The target is a bacterial PIN domain-containing protein.

Target sequence: MRLLISDANVLIDIEEGELVPVLFQLPHRIATPDILFFDELESHHPELPEAGLELLPMSGDLIDEAGRQAAVHSAPSRYDMLALVLAREQECVLLTGDNPLRKLASEQGVEVHGTLWLVEQMIGEMLLSRDAARAAYERMRSRGSRLPWEKAFRRLERL

Starting minibinder sequence: MSKEERLLELLERLFGFMAAGDFVKFGEAAREVRELLEEMRGEPSRYPELREAVARYLESGLYLDFRRAERIYERVRGREERRR

The two are predicted to dock like this:
């Protein structure tokens, strides 16, 4: 069982794909910084903690480090930096689809994956069929998720 | 300025910087609050509920503890403003 720290957009993608129950059946702990949840997710996605999302505390020192990094790296948001700093401190996987954040995470030695990888984990665990994953991607797309759709469907066909 | 008055000023900065998303200045304010609470250890408090809530947040790092401290702070500040 692994700890996965998610940014807001990956969790929103999963919810828009109607995959939240499947997500929390994975043999992983799925978490996010508690500040991120309350500031970015609670208003429209209040059910996530009860579904299984862990909300992790952020010490003042970690918040300060995230702020210092956000001052240097203009592309990732301050909330994205909270997720990166937490994932590095916890020595765990960061879930994000944001290319600037993925690049920064990799440069700092943090294992990084996105929504496509997460859906493919669900298929690999036999929790989601390929047809159901296709339907989930269609729901995500119709609801405004911004994923590399040609890549996503191509990878599903090759599974 | 009394330590209690300095604490209220630091807390105004702490809560304001979090609301503004200024995480660097938030961290600076949090360290100053922690140091001041250490200096105040064992001293009587005019606002013991506030001091306990702030100390609890600094130990836990939990955002809900932060929000509880903020609500108590706002009540204290409202009381102080009416007194003047």
């Amino acid at each position: 069982m692994r700890l996965l720290i998610s940014d807001a957009n990956v969790l929103i993608d999963i919810e828009e794909g109607e995959l939240v129950p499947v997500l929390f059946q994975l043999p992983h702990r799925i978490a996010t910084p508690d500040i991120l949840f309350f500031d970015e997710l609670e208003s429209h996605h209040p059910e996530l903690p009860e579904a299984g999302l862990e909300l992790l505390p952020m010490s003042g020192d970690l918040i300060d480090e995230a702020g210092r990094q956000a001052a240097v790296h203009s592309a990732p948001s301050r909330y994205d930096m909270l997720a990166l700093v937490l994932a590095r401190e916890q020595e765990c996987v960061l879930l994000t689809g944001d290319n600037p954040l993925r690049k920064l995470a990799s440069e700092q030695g943090v294992e990084v994956h996105g929504t496509l990888w997460l859906v493919e984990q669900m298929i690999g665990e036999m929790l989601l069929s390929r047809d159901a994953a296709r339907a989930a991607y269609e729901r995500m797309r119709s609801r405004g998720s911004r994923l590399p759709w040609e890549k996503a469907f191509r990878r599903l066909e090759r599974l | 300025m009394s330590k209690e008055e300095r604490l209220l000023e630091l807390l105004e900065r702490l809560f304001g910087f979090m609301a503004a998303g200024d995480f660097v200045k938030f961290g600076e304010a949090a360290r100053e609050v922690r140091e001041l609470l250490e200096e105040m250890r064992g001293e009587p408090s005019r606002y013991p509920e506030l001091r306990e809530a702030v100390a609890r947040y600094l130990e836990s790092g939990l955002y809900l503890d932060f929000r509880r401290a903020e609500r108590i702070y706002e009540r204290v500040r409202g009381r102080e403003e009416r007194r003047r």

All structures and binding effects here are computed and would need experiments to confirm them.

## Variant 1

Does the Met18His, Leu64Tyr variant lose affinity for the target?

Prediction: Yes, much affinity is lost. In the starting binder, Met18 grazes target Ile35 and Ile63, and Leu64 rests against target Phe38. The variant yields no reliable complex. More polar rings may suit these greasy surfaces poorly, but neither substitution can be blamed alone.

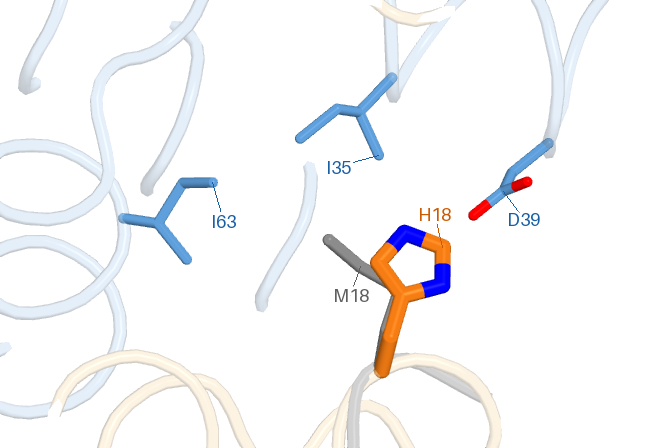
Met18His overlaid on the earlier pose, with the old side chain gray, the new one orange, and target Ile35, Asp39 and Ile63 blue. Throughout, dashed lines are the polar contacts of just the one model drawn; the text goes by what most predictions agree on, which may be fewer bonds.

## Variant 2

Can you tell whether Phe26His damages the interface?

Prediction: Yes, binding likely suffers badly. Phe26, in the binder's second helix, leans on target Ile63, whereas histidine leaves the binding mode uncertain. The smaller, polar ring probably covers isoleucine less well.

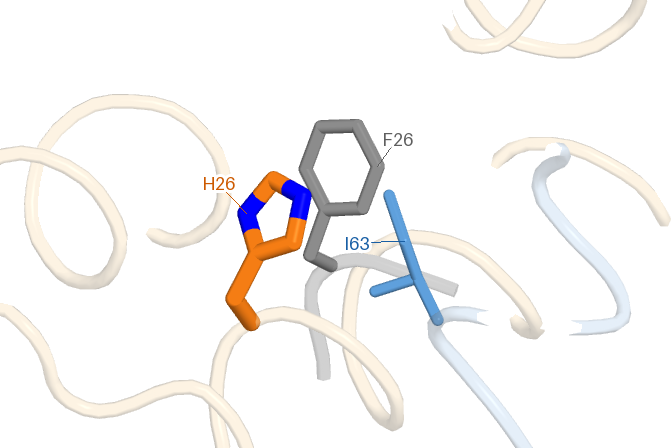
Phe26His beside target Ile63.

## Variant 3

Does combining Phe26Trp and Arg67Tyr cost us anything in binding?

Prediction: Yes, a great deal. No dependable pose replaces the one in which Phe26 meets target Ile63 and Arg67 forms a salt bridge with target Glu42. Tryptophan may be too bulky, though the lost charge could also matter.

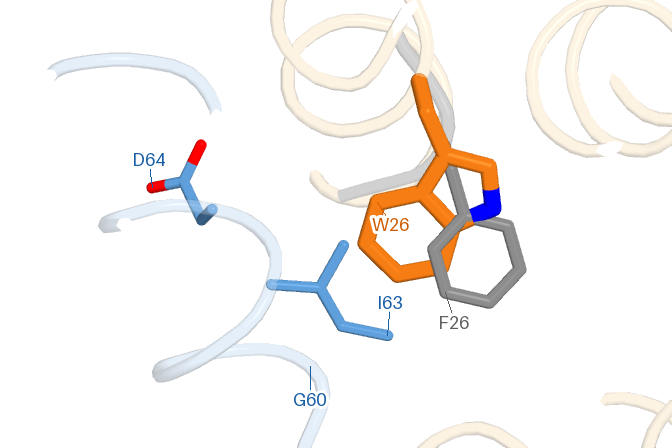
Phe26Trp near target Gly60, Ile63 and Asp64.

## Variant 4

Does the Gly21Val, Leu62Arg variant bind more weakly?

Prediction: No, it gains affinity. In a binder loop, Gly21 only brushes target Arg78. Valine nestles against Arg78 and Tyr79, and the backbones of binder residues 20 and 21 now hydrogen-bond to Arg78. Arg62 meets target Pro57 just as leucine did. The contacts point to valine, though it is not tested alone, and both substitutions carry forward.

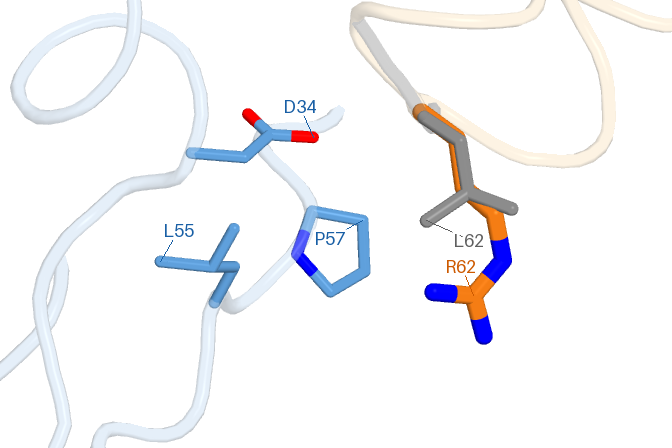
Leu62Arg near target Asp34, Leu55 and Pro57.

## Variant 5

Would Arg67Tyr alone harm the interface?

Prediction: No, binding likely holds. In the best design so far, Arg67 of the fourth helix only skims target Phe38 and Glu42. Tyrosine settles against Phe38, while binder Arg62 loses its packing with target Pro57, perhaps an even trade. This casts suspicion on Phe26Trp in variant 3, although the background differs. Arg67 stays.

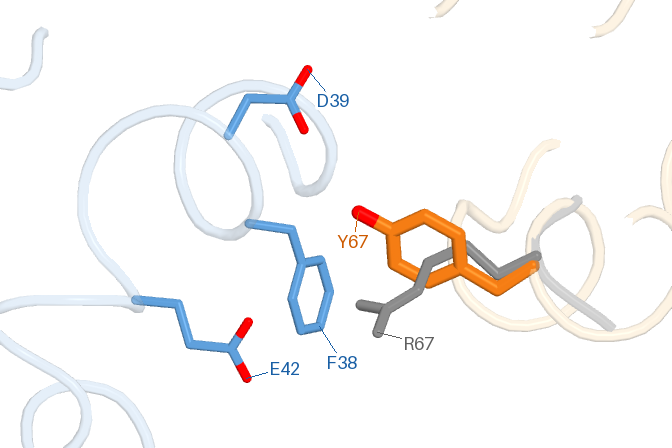
Arg67Tyr near target Phe38, Asp39 and Glu42.

## Variant 6

Is there a binding cost to Val24His with Arg77Met?

Prediction: No, the pair gains binding. In the second helix, histidine keeps valine's contacts with target Gly67 and Arg68 and adds a hydrogen bond to target Asp64. Binder Phe23 also reaches target Tyr79. Neither residue at binder position 77 steadily touches the target, so histidine is the likelier contributor. Both substitutions are kept.

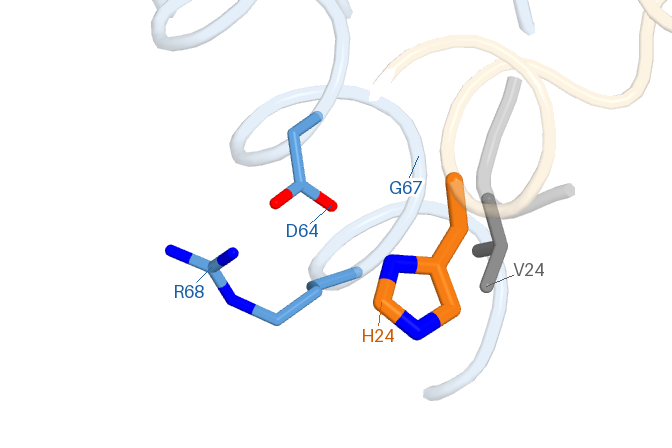
Val24His near target Asp64, Gly67 and Arg68.

## Variant 7

Does the Phe17Glu, Ala20Tyr variant lose affinity?

Prediction: Yes, it loses a lot. Ala20 lies at the edge of target Arg78, but neither new residue makes a lasting contact, and binder Val21 slips off target Tyr79. These small changes hardly explain the drop. Phe17 has no stable target contact either, so it may support the binder's own fold. The pair is dropped.

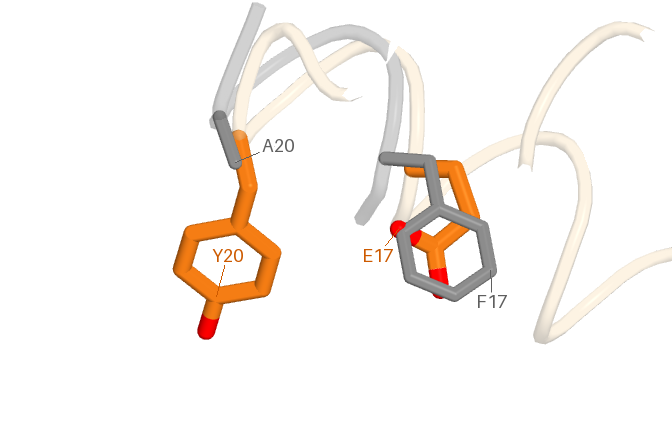
Ala20Tyr and Phe17Glu, with no target residue near enough to draw.

## Variant 8

Can you tell whether Ala20Glu weakens the interface?

Prediction: Binding likely holds. Where alanine lightly touches target Arg78, glutamate hydrogen-bonds to it through the backbone. No salt bridge appears, so the new charge seems to add little. Ala20 remains.

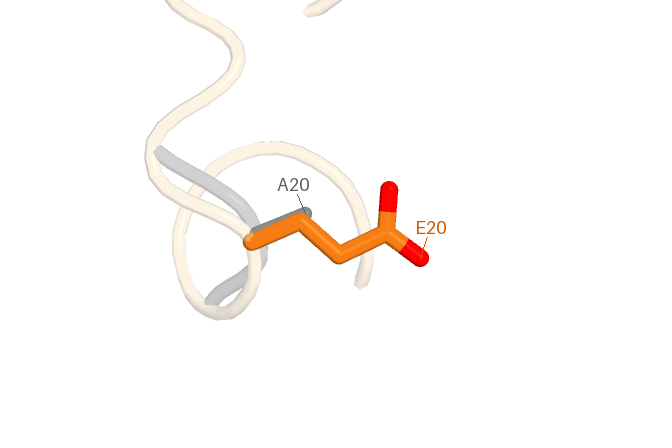
Ala20Glu, with no target residue close enough to show.

## Variant 9

Does Gly27Ser cost us any binding?

Prediction: No cost; binding is about the same. Gly27, in the second helix, just reaches target Gly60 and Asp64. Serine presses against Asp64 and hydrogen-bonds to its backbone, but the binder's His24 loses its packing with target Arg68, and its Arg31 loses a salt bridge to Asp64. Gains and losses apparently cancel, and glycine stays.

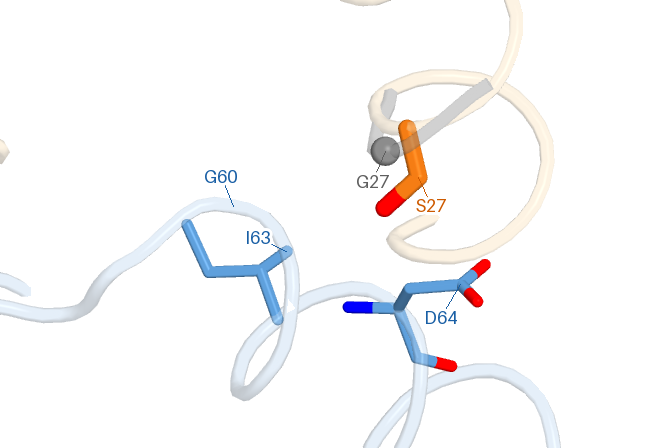
Gly27Ser near target Gly60, Ile63 and Asp64.

## Variant 10

Does affinity fall in the Phe23Gln, Arg31Leu variant?

Prediction: Yes, steeply. Phe23 sits among target Ile63, Arg78, Tyr79 and Leu82, whereas glutamine merely grazes Gly67 and Arg78. Leucine cannot replace Arg31's salt bridges to target Asp61 and Asp64. The binder shifts, breaking Val21's hold on Arg78 and His24's hydrogen bond to Asp64. Either the lost ring or the lost charge could be responsible, and neither substitution is kept.

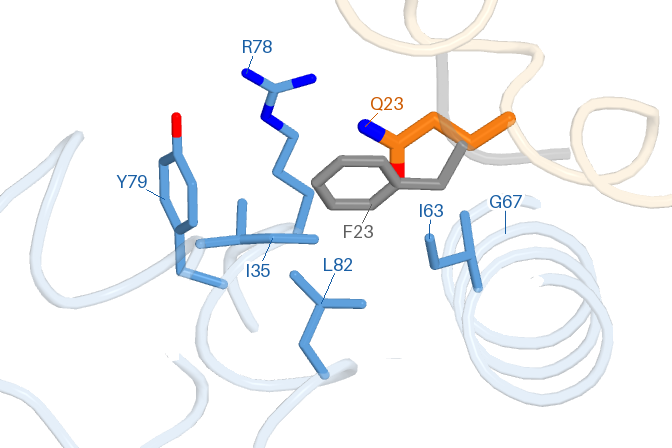
Phe23Gln among target Ile35, Ile63, Gly67, Arg78, Tyr79 and Leu82.

## Variant 11

Would Val21Gly with His24Arg damage the interface?

Prediction: Yes, binding likely suffers. Glycine gives up valine's packing with target Arg78 and Tyr79 and its backbone hydrogen bond. Arg24 still lies against target Gly67 and Arg68, but loses the hydrogen bond to Asp64 and brings positive charge close to Arg68. Both plausibly hurt, so Val21 and His24 stay.

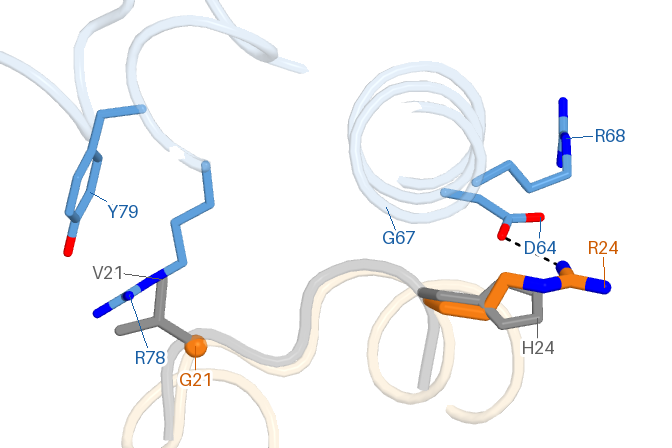
His24Arg and Val21Gly near target Asp64, Gly67, Arg68, Arg78 and Tyr79.

## Variant 12

Do Phe23Lys and Leu64Phe together cost us binding?

Prediction: Yes, much of it is lost, and no trustworthy complex emerges. Lysine would put a positive charge in Phe23's largely hydrophobic site, beside target Arg78. Phenylalanine might crowd target Phe38, where Leu64 fits. Their effects cannot be separated, and both are discarded.

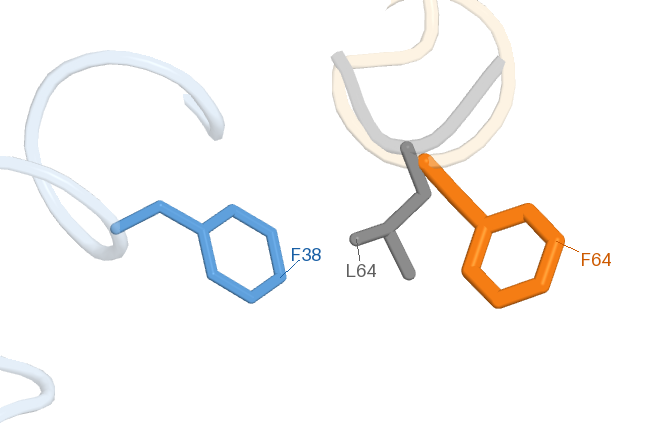
Leu64Phe laid onto the earlier pose beside target Phe38.

## Variant 13

Does the Arg62Met, Tyr63Arg variant lose affinity?

Prediction: Yes, affinity is lost. Binder position 62 makes only glancing contacts either way. Tyr63, in the fourth helix, lies against target Asp34, Ile35, Phe38 and Asp39, hydrogen-bonding to Asp39 and, through its backbone, to Asp34. Arginine keeps the backbone bond and forms a salt bridge with Asp39, but it leaves Ile35, as does binder Met18. The salt bridge and a new contact between binder Arg67 and Phe38 apparently do not repay the lost hydrophobic cover. The pair is set aside.

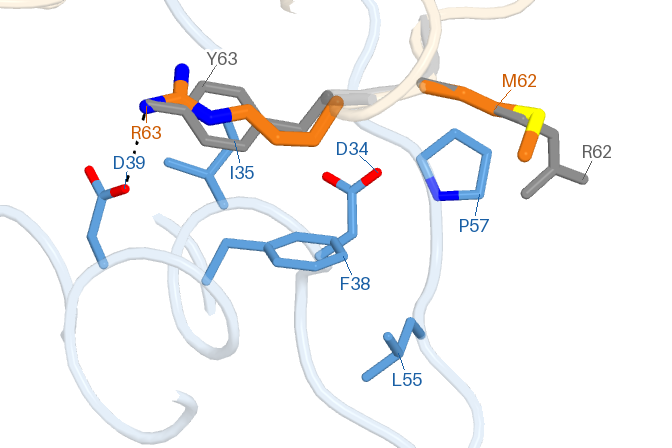
Tyr63Arg and Arg62Met near target Asp34, Ile35, Phe38, Asp39, Leu55 and Pro57.

## Variant 14

Can you tell whether Gly61Ile harms the interface?

Prediction: It likely benefits binding instead. The binder's loop residue Gly61 makes a backbone-to-backbone hydrogen bond with target Met58. Isoleucine trades this for packing along target Pro57, Met58 and Ser59, and the buried nonpolar surface seems to be worth more. Ile61 joins the best design so far.

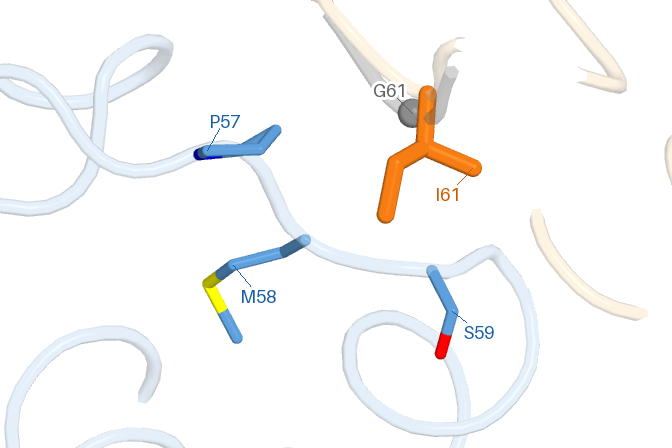
Gly61Ile beside target Pro57, Met58 and Ser59.

## Variant 15

Does Gly27Leu with Ile61Lys cost us anything in binding?

Prediction: Yes, the loss is large. Lysine keeps only faint contact with the target loop that Ile61 covers. Leucine reaches target Ile63 and Asp64, and its bulk may displace the second helix: binder Phe23 trades target Tyr79 for Ala66 and Gly67. The hydrogen bonds from Ala20 to target Arg78 and from His24 to target Asp64 also disappear. Either substitution could contribute, and neither is retained.

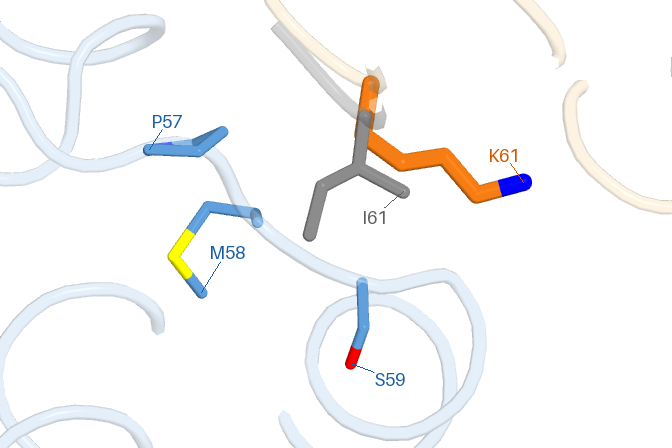
Ile61Lys near target Pro57, Met58 and Ser59.

## Variant 16

Does the Gly27Glu variant lose affinity for the target?

Prediction: Yes, a great deal, and no credible pose remains. Glutamate would bring bulk and negative charge to a spot beside target Gly60, Asp61 and Asp64. Since serine is tolerated, crowding or repulsion is the probable cause. Gly27 stays.

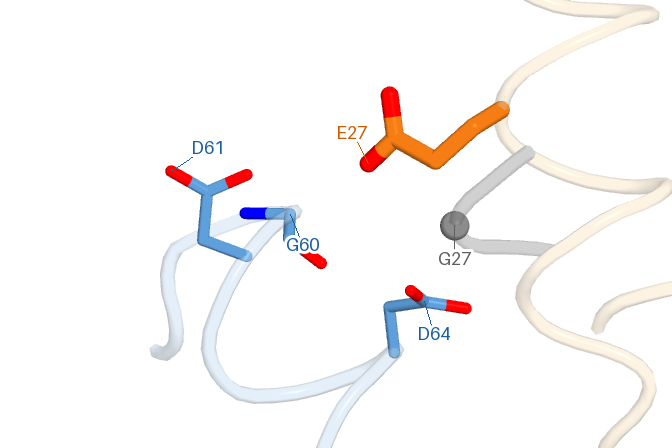
Gly27Glu near target Gly60, Asp61 and Asp64.

## What the target wants

The best design overall is variant 14, carrying Gly21Val, Val24His, Gly61Ile, Leu62Arg and Arg77Met. It has a confidently modelled interface and is predicted to bind far better than the starting design.

Final sequence: MSKEERLLELLERLFGFMAAVDFHKFGEAAREVRELLEEMRGEPSRYPELREAVARYLESIRYLDFRRAERIYERVMGREERRR

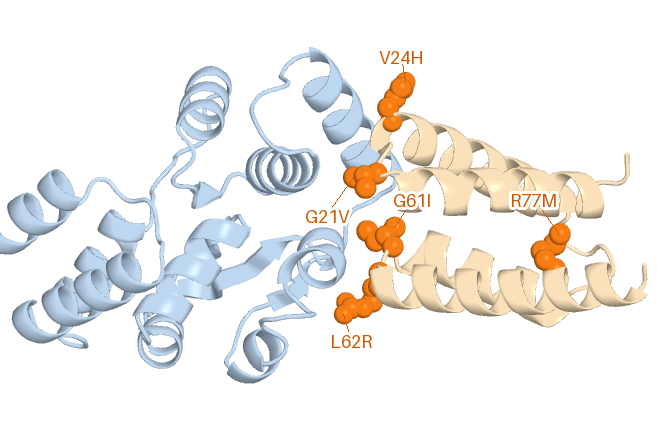
The final complex, with the target pale blue, the binder pale orange and the side chains that differ from the start as orange spheres.

The predictions favor hydrophobic side chains of well-matched size: binder Phe23 and Phe26 around target Ile63, Val21 against target Arg78 and Tyr79, and Ile61 along the target's Pro57 to Ser59 loop. Binder Met18, Tyr63 and Leu64 cover the target's Ile35 and Phe38 patch. Among polar groups, the predictions favor partners for the target's aspartates: His24 for Asp64, Arg31 for Asp61 and Asp64, and Tyr63 for Asp39. Binder Arg67 pairs with target Glu42 but appears replaceable.

They favor keeping binder position 27 small and uncharged, and disfavor polar or charged replacements for Phe23, Phe26 and Ile61, larger rings at 26 and 64, and arginine at 24 or 63. Much of that evidence comes from paired substitutions; the clearest single-residue lessons are phenylalanine over histidine at 26, isoleucine over glycine at 61, and no glutamate at 27.